Nanobody variants against a DUF1918 domain-containing protein

A surface that mixes aromatic rings with charged side chains asks two things of a binder: nonpolar cover for the rings, and water or polar partners for the charges beside them. The site on this target, a DUF1918 domain-containing protein from Actinomycetota, posed that problem with a phenylalanine and a tryptophan in a loop among several arginines. All structures and outcomes described here were computed rather than measured, and real binding may differ.

Target sequence: MTSSTDNDELKVNAKVVAKDDLPGVPAGTPGRVTLKNGFRWTRYRVEFDNGVGIGSLDRAQLVPRKEYEAQQKAAG

Starting nanobody sequence: QLQLVESGGGLVQAGGSMRLSCAASGSNDDWEDGWHRQAPGKQRELVAAIDDKRIQGDDSVKGRFTISRDNTKNTVYLQMNSLKVEDTAVYYCARVDQEYNLKTYWGQGTQVTVSS

Co-folded model of the target and the binder:
Amino acid sequence: MTSSTDNDELKVNAKVVAKDDLPGVPAGTPGRVTLKNGFRWTRYRVEFDNGVGIGSLDRAQLVPRKEYEAQQKAAG
Amino acid sequence: QLQLVESGGGLVQAGGSMRLSCAASGSNDDWEDGWHRQAPGKQRELVAAIDDKRIQGDDSVKGRFTISRDNTKNTVYLQMNSLKVEDTAVYYCARVDQEYNLKTYWGQGTQVTVSS
């Protein structure tokens, strides 16, 4: 029943934004999914535009870039 | 190079139990481990998975199989109970590196044969 942004699996090359602060990556930093894998639970590696790469990210830690931009426009 | 080595397979009577072990190199808790099986003429299928947050057995085994791991021994286990002839298969442990290269690594497999 629950509809959540966490239900949508991202594709490799998807443009994303960090939802919250990550090591060396402030919330809102844009990036690109470079790898994904998992047997039961998909996790992602993202190369952020500030030069930092981070693996082991859950879907909930990432916001699709278009969704983030829509959220920022609505807030402003 | 990550290596996975399964042990514990063999012949067991229907209704019996067996524990499979998978010794792994590496010490990172950012792995997803899975036990898979492949019966003759069938595709390989996931039967249980575990990561740092979650454990889930596949519906096909109806709670009869339990995955666990002992991080001090870097070993993953599959406890199989109430075994049935249809559980006969080669069982593989597998591990996904979730931090760096996100590659899947496979063990060599161990045969489990359930006799009636």

Residues are numbered sequentially along each chain, without an antibody numbering scheme. In the starting complex, target Phe39 was surrounded by binder Glu32, His36, Leu46, Ala94, Val96 and Thr104. Target Trp41 lay mainly against CDR2, while CDR3 reached the target strands carrying Leu35 to Asn37 and Arg43 to Arg45. Every substitution was made in the binder, and each candidate was compared with the working design, the best variant up to that point.

With Asp51→Trp/Gln56→Ile/Val96→Lys, predicted binding was greatly reduced, and the nanobody could not be placed with confidence. Asp51 had formed a salt bridge with target Arg43, Gln56 had rested on target Arg40 and Trp41, and Val96 had covered target Asn37 and Phe39. Burying a lysine beside the phenyl ring could be costly, as could losing the salt bridge, but the effects were not separable.

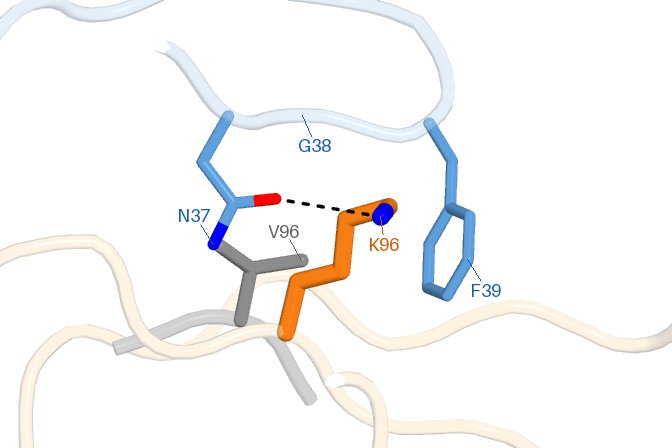
Val96→Lys near target Asn37, Gly38 and Phe39, with the old side chain gray, the new one orange and target residues blue. The close-ups each come from a single predicted structure, whose polar contacts are dashed; the description keeps to bonds found in a majority of the models.

Gly34→Ile/Leu102→Asn/Lys103→Arg was predicted to be very harmful. Leu102 had lain across target Leu35, Lys36, Tyr44 and Arg45, whereas asparagine engaged only target Asn37, keeping the backbone hydrogen bond there. Ile34 met target Phe39 while binder Ala94 lost contact with that ring, and position 103 stayed peripheral. Poorer cover of the strands and crowding at the ring were both plausible causes.

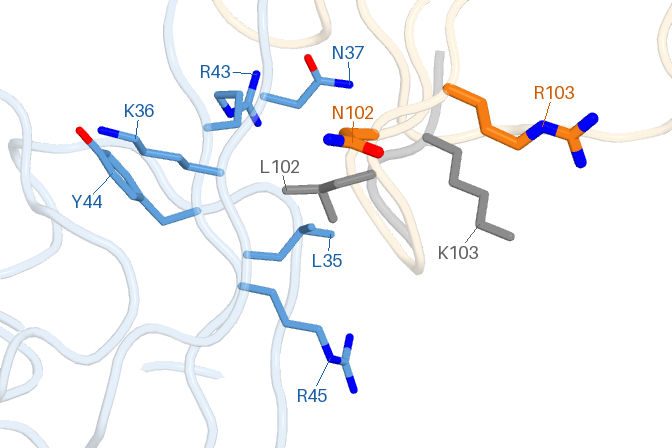
Leu102→Asn/Lys103→Arg beside target Leu35 to Asn37 and Arg43 to Arg45.

Ala94→Asn sharply reduced predicted binding. The alanine methyl group had sat against target Phe39, and the variant had no reliable binding pose. A larger, polar amide probably found neither room nor hydrogen-bond partners next to the ring.

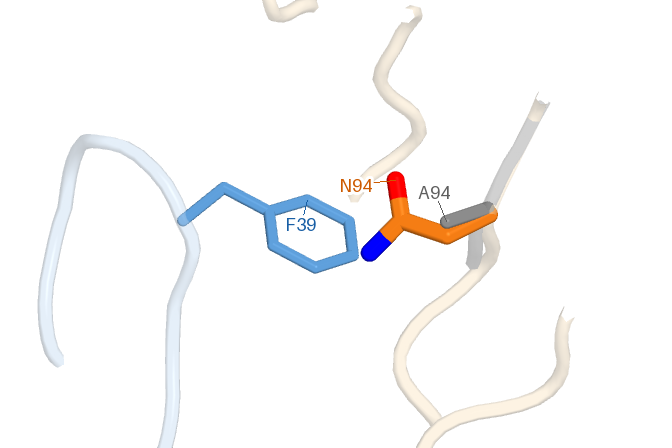
Ala94→Asn at target Phe39, with the variant laid onto the earlier design's pose.

The modelled interface deteriorated with Thr104→Glu. Like threonine, glutamate hydrogen-bonded to target Asn37 and touched Phe39. Elsewhere, binder Gln56 gained a hydrogen bond to target Arg40, but the losses included binder Gln98's bond to the target Asn37 backbone and binder Leu102's contact with target Tyr44. The longer, charged side chain may have unsettled CDR3.

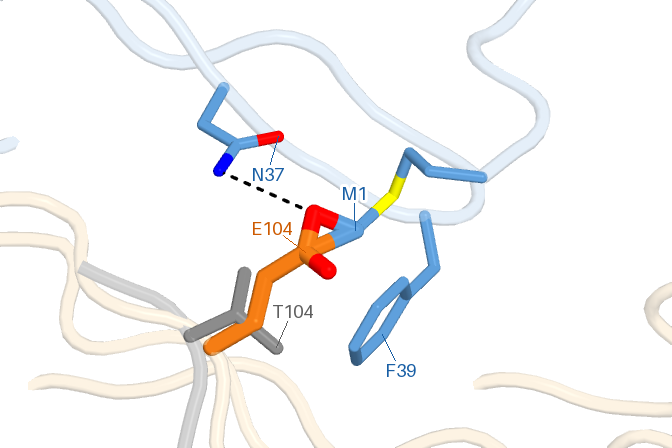
Thr104→Glu with target Asn37 and Phe39.

Asp51→Tyr/Arg95→Ala/Tyr100→Ser was predicted to diminish binding. Tyr51 still lay against target Trp41, but met Arg43 through packing in place of a salt bridge. The bridges from binder Asp52 to target Arg43 and from binder Lys53 to target Asp58 also disappeared. Positions 95 and 100 made little contact before or after, so weaker charge pairing was a reasonable explanation, though no substitution was isolated.

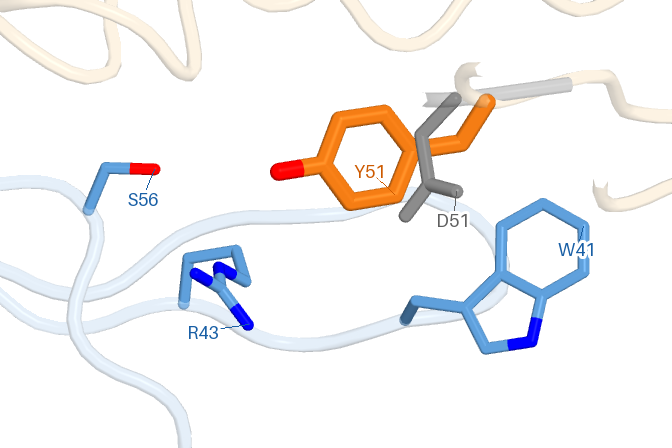
Asp51→Tyr among target Trp41, Arg43 and Ser56.

Gln56→Tyr improved predicted binding and was carried into the working design. Both side chains rested on target Arg40 and Trp41, but tyrosine offers a broad, flat ring suited to guanidinium and indole groups alike. That fit probably helped offset the loss of the salt bridge between binder Asp58 and target Arg40. Binder Gln98 also gained a backbone hydrogen bond to target Ser56.

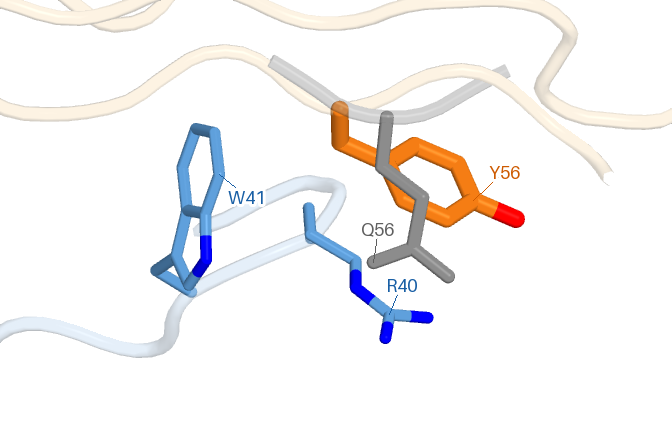
Gln56→Tyr beside target Arg40 and Trp41.

Predicted binding was essentially unchanged by Asp30→Glu. Either carboxylate hydrogen-bonded to target Ser56, so the extra methylene appeared to make little difference. The working design kept aspartate.

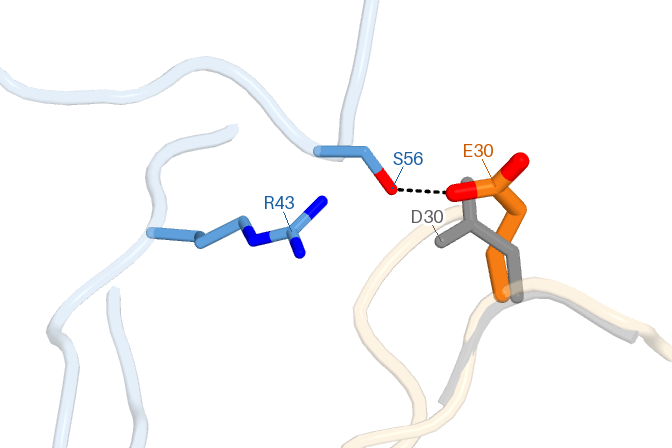
Asp30→Glu near target Arg43 and Ser56.

Arg54→Ile was predicted to be severely damaging, leaving the binder's placement uncertain. Arginine had lain against target Trp41 and formed a salt bridge with target Asp58, although it also stood close to the like charge of target Arg43. A short, branched hydrocarbon cannot supply that reach or charge, which apparently mattered more than any repulsion it removed.

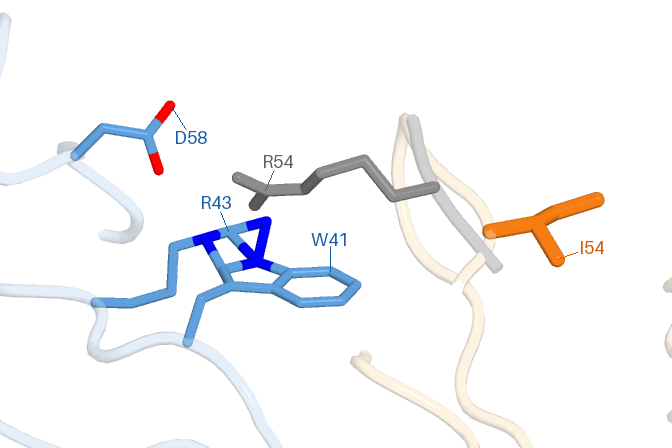
Arg54→Ile with target Trp41, Arg43 and Asp58.

Lys103→Tyr was predicted to be tolerated, with no clear gain, and was not kept. Both side chains only grazed target Asn37. Neighbouring binder Leu102 added a contact with that residue, to no evident effect.

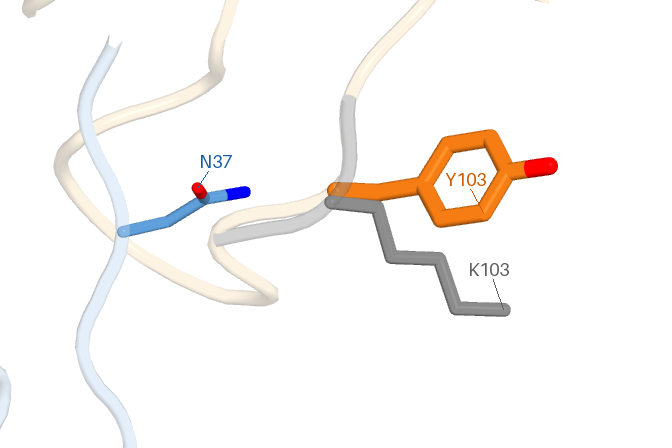
Lys103→Tyr near target Asn37.

Tyr100→Asp reduced predicted binding. Tyrosine had only brushed target Leu35 and Arg45, whereas aspartate formed a salt bridge with Arg45, and binder Glu32 lost contact with target Gly38. The contacts did not readily explain the result, although an exposed ion pair can fail to repay the cost of shedding water.

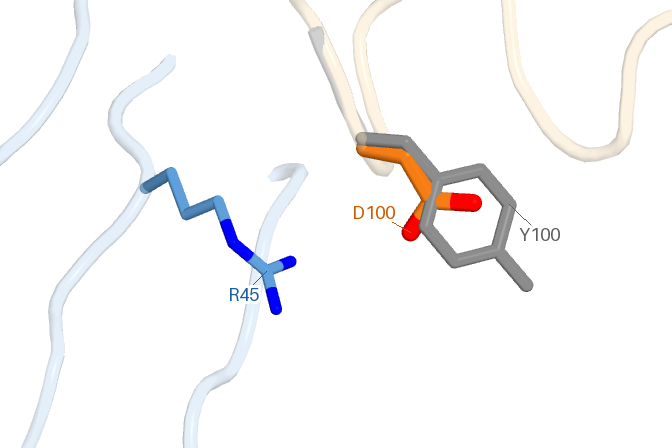
Tyr100→Asp beside target Arg45.

Gln98→Leu left predicted binding about the same, and glutamine stayed. Leucine preserved the packing against target Arg43 and Ser56 and the main-chain pairing with Ser56, though another hydrogen bond to that serine was lost. Backbone position and side-chain bulk seemed to count for more here than the amide.

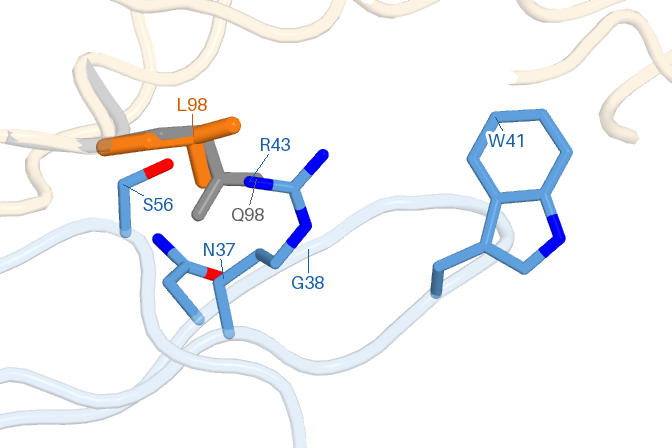
Gln98→Leu among target Asn37, Trp41, Arg43 and Ser56.

With Asp52→Asn/Arg54→Ile/Ile55→Met, the modelled interface deteriorated greatly, and no dependable pose emerged. Asp52 had paired with target Arg43 and Arg54 with target Asp58, while Ile55 had scarcely reached target Trp41. Arg54→Ile had been severely damaging alone and could account for the outcome, so little could be concluded about its companions.

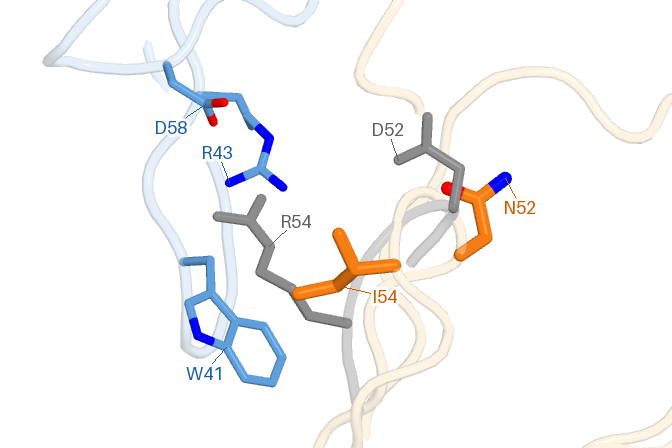
Asp52→Asn/Arg54→Ile near target Trp41, Arg43 and Asp58.

Asn28→Leu was predicted to boost binding, and it joined Tyr56 in the working design. Neither side chain at this CDR1 position made a lasting contact with the target. The only contact gained was between binder Glu99 and target Gly55. An indirect effect on loop shape was possible, but the contacts left the gain largely unexplained.

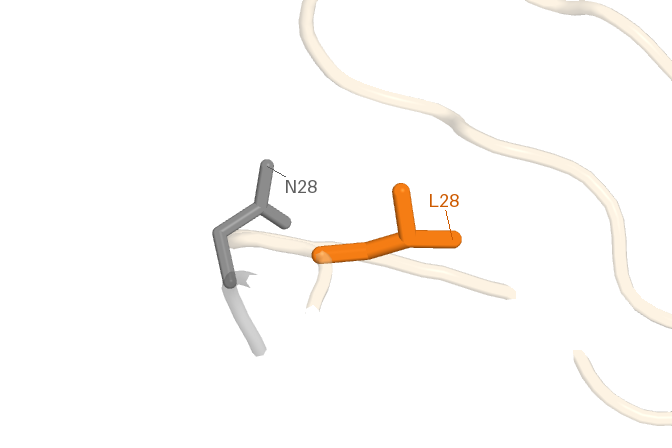
Asn28→Leu, with no target residue close enough to be drawn.

Asn101→Ile was predicted to be strongly harmful. Asparagine had made only glancing contact with target Leu35, whereas isoleucine spread over Leu35, Lys36, Asn37, Tyr44 and Arg45. Binder Glu99 gained a salt bridge to target Arg45, but binder Leu102 came away from target Leu35 and Lys36, and binder Gln98 lost its bond to the target Asn37 backbone. The new side chain seemed to compete with its neighbour for the same surface.

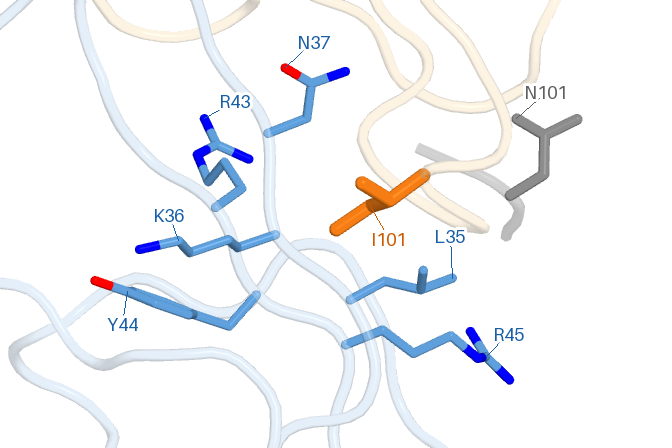
Asn101→Ile beside target Leu35 to Asn37 and Arg43 to Arg45.

Gly34→Phe/Ile50→Lys/Arg54→Tyr greatly diminished predicted binding, and the complex could not be modelled with confidence. Gly34 had only just reached target Phe39, and Ile50 target Trp41. A new ring at position 34 may have crowded the space around target Phe39, lysine may have disturbed CDR2, and tyrosine could not replace the salt bridge to target Asp58. Any of these could have contributed.

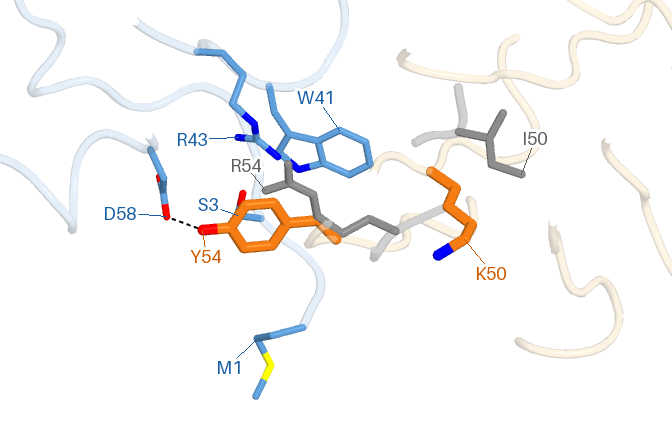
Ile50→Lys/Arg54→Tyr with target Trp41, Arg43 and Asp58.

Predicted binding was sharply reduced by Asn101→Phe. The ring covered target Leu35 to Asn37 and Arg43 to Arg45, far more than asparagine had reached. Despite some gains elsewhere, binder Leu102 lost target Tyr44, binder Thr104 lost its hydrogen bond to target Asn37, and binder Gln98 lost one to target Ser56. Together with the isoleucine result, this suggested that a hydrophobic residue here pulled CDR3 into a less favourable arrangement.

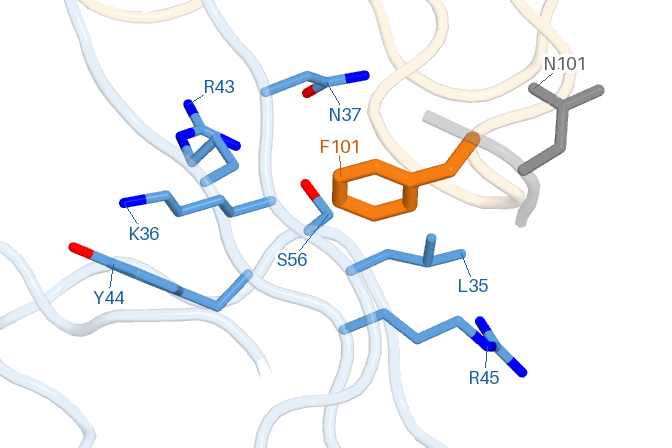
Asn101→Phe near target Leu35 to Asn37, Arg43 to Arg45 and Ser56.

Arg95→Pro was predicted to be highly damaging and gave no trustworthy pose. Arginine had hardly touched target Phe39, so lost side-chain contact was an unlikely cause. Proline lacks a backbone NH and restricts the main chain, and it may have distorted the segment that presents binder Ala94 and Val96 to the ring.

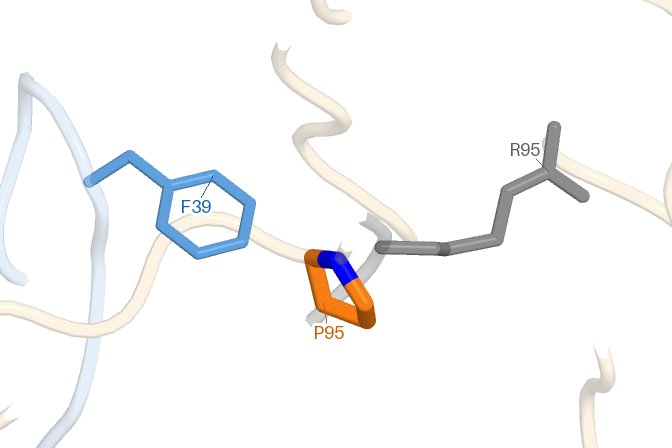
Arg95→Pro near target Phe39, with the variant laid onto the earlier design's pose.

The modelled interface improved with Trp31→Tyr/Asp52→Glu/Leu102→Phe, and all three were kept. Phe102 retained leucine's contacts, including the backbone hydrogen bond to target Asn37, and extended its packing to target Asn37 and Arg43. Asp52 no longer had a steady partner in the working design, whereas the longer Glu52 formed a salt bridge with target Arg43. Position 31 still only skimmed that arginine. Binder Gln98 gained hydrogen bonds to target Arg43 and the Trp41 backbone while losing one to Ser56, and binder Asp30 gave up a salt bridge to target Arg43. Broader cover and longer reach were plausible benefits, but no single substitution could be credited.

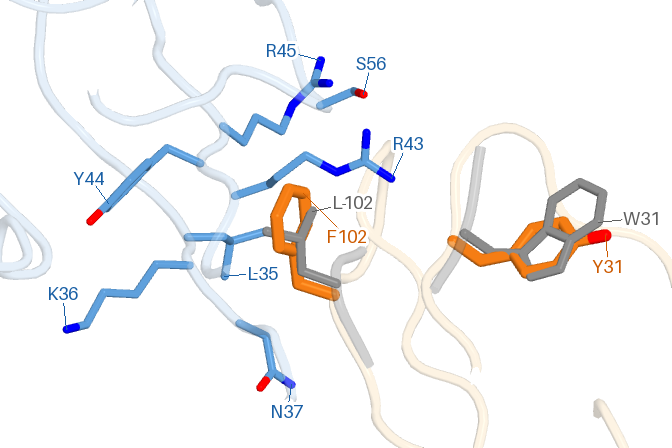
Trp31→Tyr/Leu102→Phe with target Leu35 to Asn37, Arg43 to Arg45 and Ser56.

This candidate was the best of the series. It carried Asn28→Leu/Trp31→Tyr/Asp52→Glu/Gln56→Tyr/Leu102→Phe, its interface was modelled with confidence, and its predicted binding was greatly improved over the start.

Final nanobody sequence: QLQLVESGGGLVQAGGSMRLSCAASGSLDDYEDGWHRQAPGKQRELVAAIDEKRIYGDDSVKGRFTISRDNTKNTVYLQMNSLKVEDTAVYYCARVDQEYNFKTYWGQGTQVTVSS

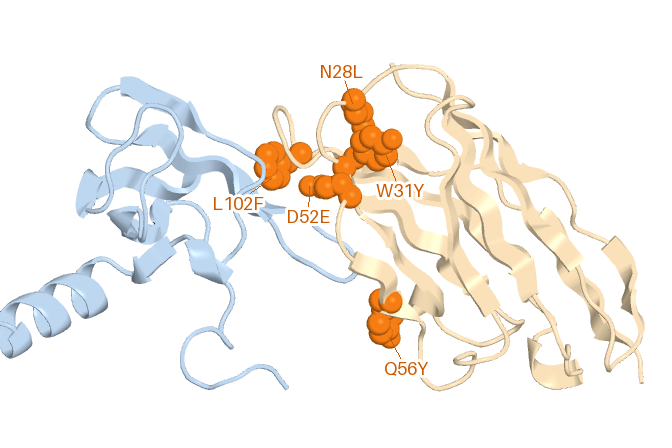
The whole final complex, with the target pale blue, the binder pale orange and side chains that differ from the start as orange spheres.

Overall, the predictions favoured a close fit around the target's two loop rings. Target Phe39 was held by compact binder residues, Ala94, Val96 and Thr104, together with His36 and Leu46, while binder Glu32 hydrogen-bonded to the loop backbone. Around target Trp41, they favoured an aromatic side chain at binder position 56, which also met target Arg40, and an arginine at 54 that reached target Asp58. The best design also had an acid at 52 paired with target Arg43, a large hydrophobic residue at 102 across the strands, and a leucine at 28 whose role remained unclear. Binder positions 30, 98 and 103 tolerated the single substitutions tried.

The predictions argued against a larger polar residue at binder position 94, proline at 95, aspartate at 100, glutamate at 104 and giving up Arg54. They also favoured keeping the small, polar Asn101 over a bulky hydrophobic residue, which made more contacts of its own while its neighbours lost some of theirs.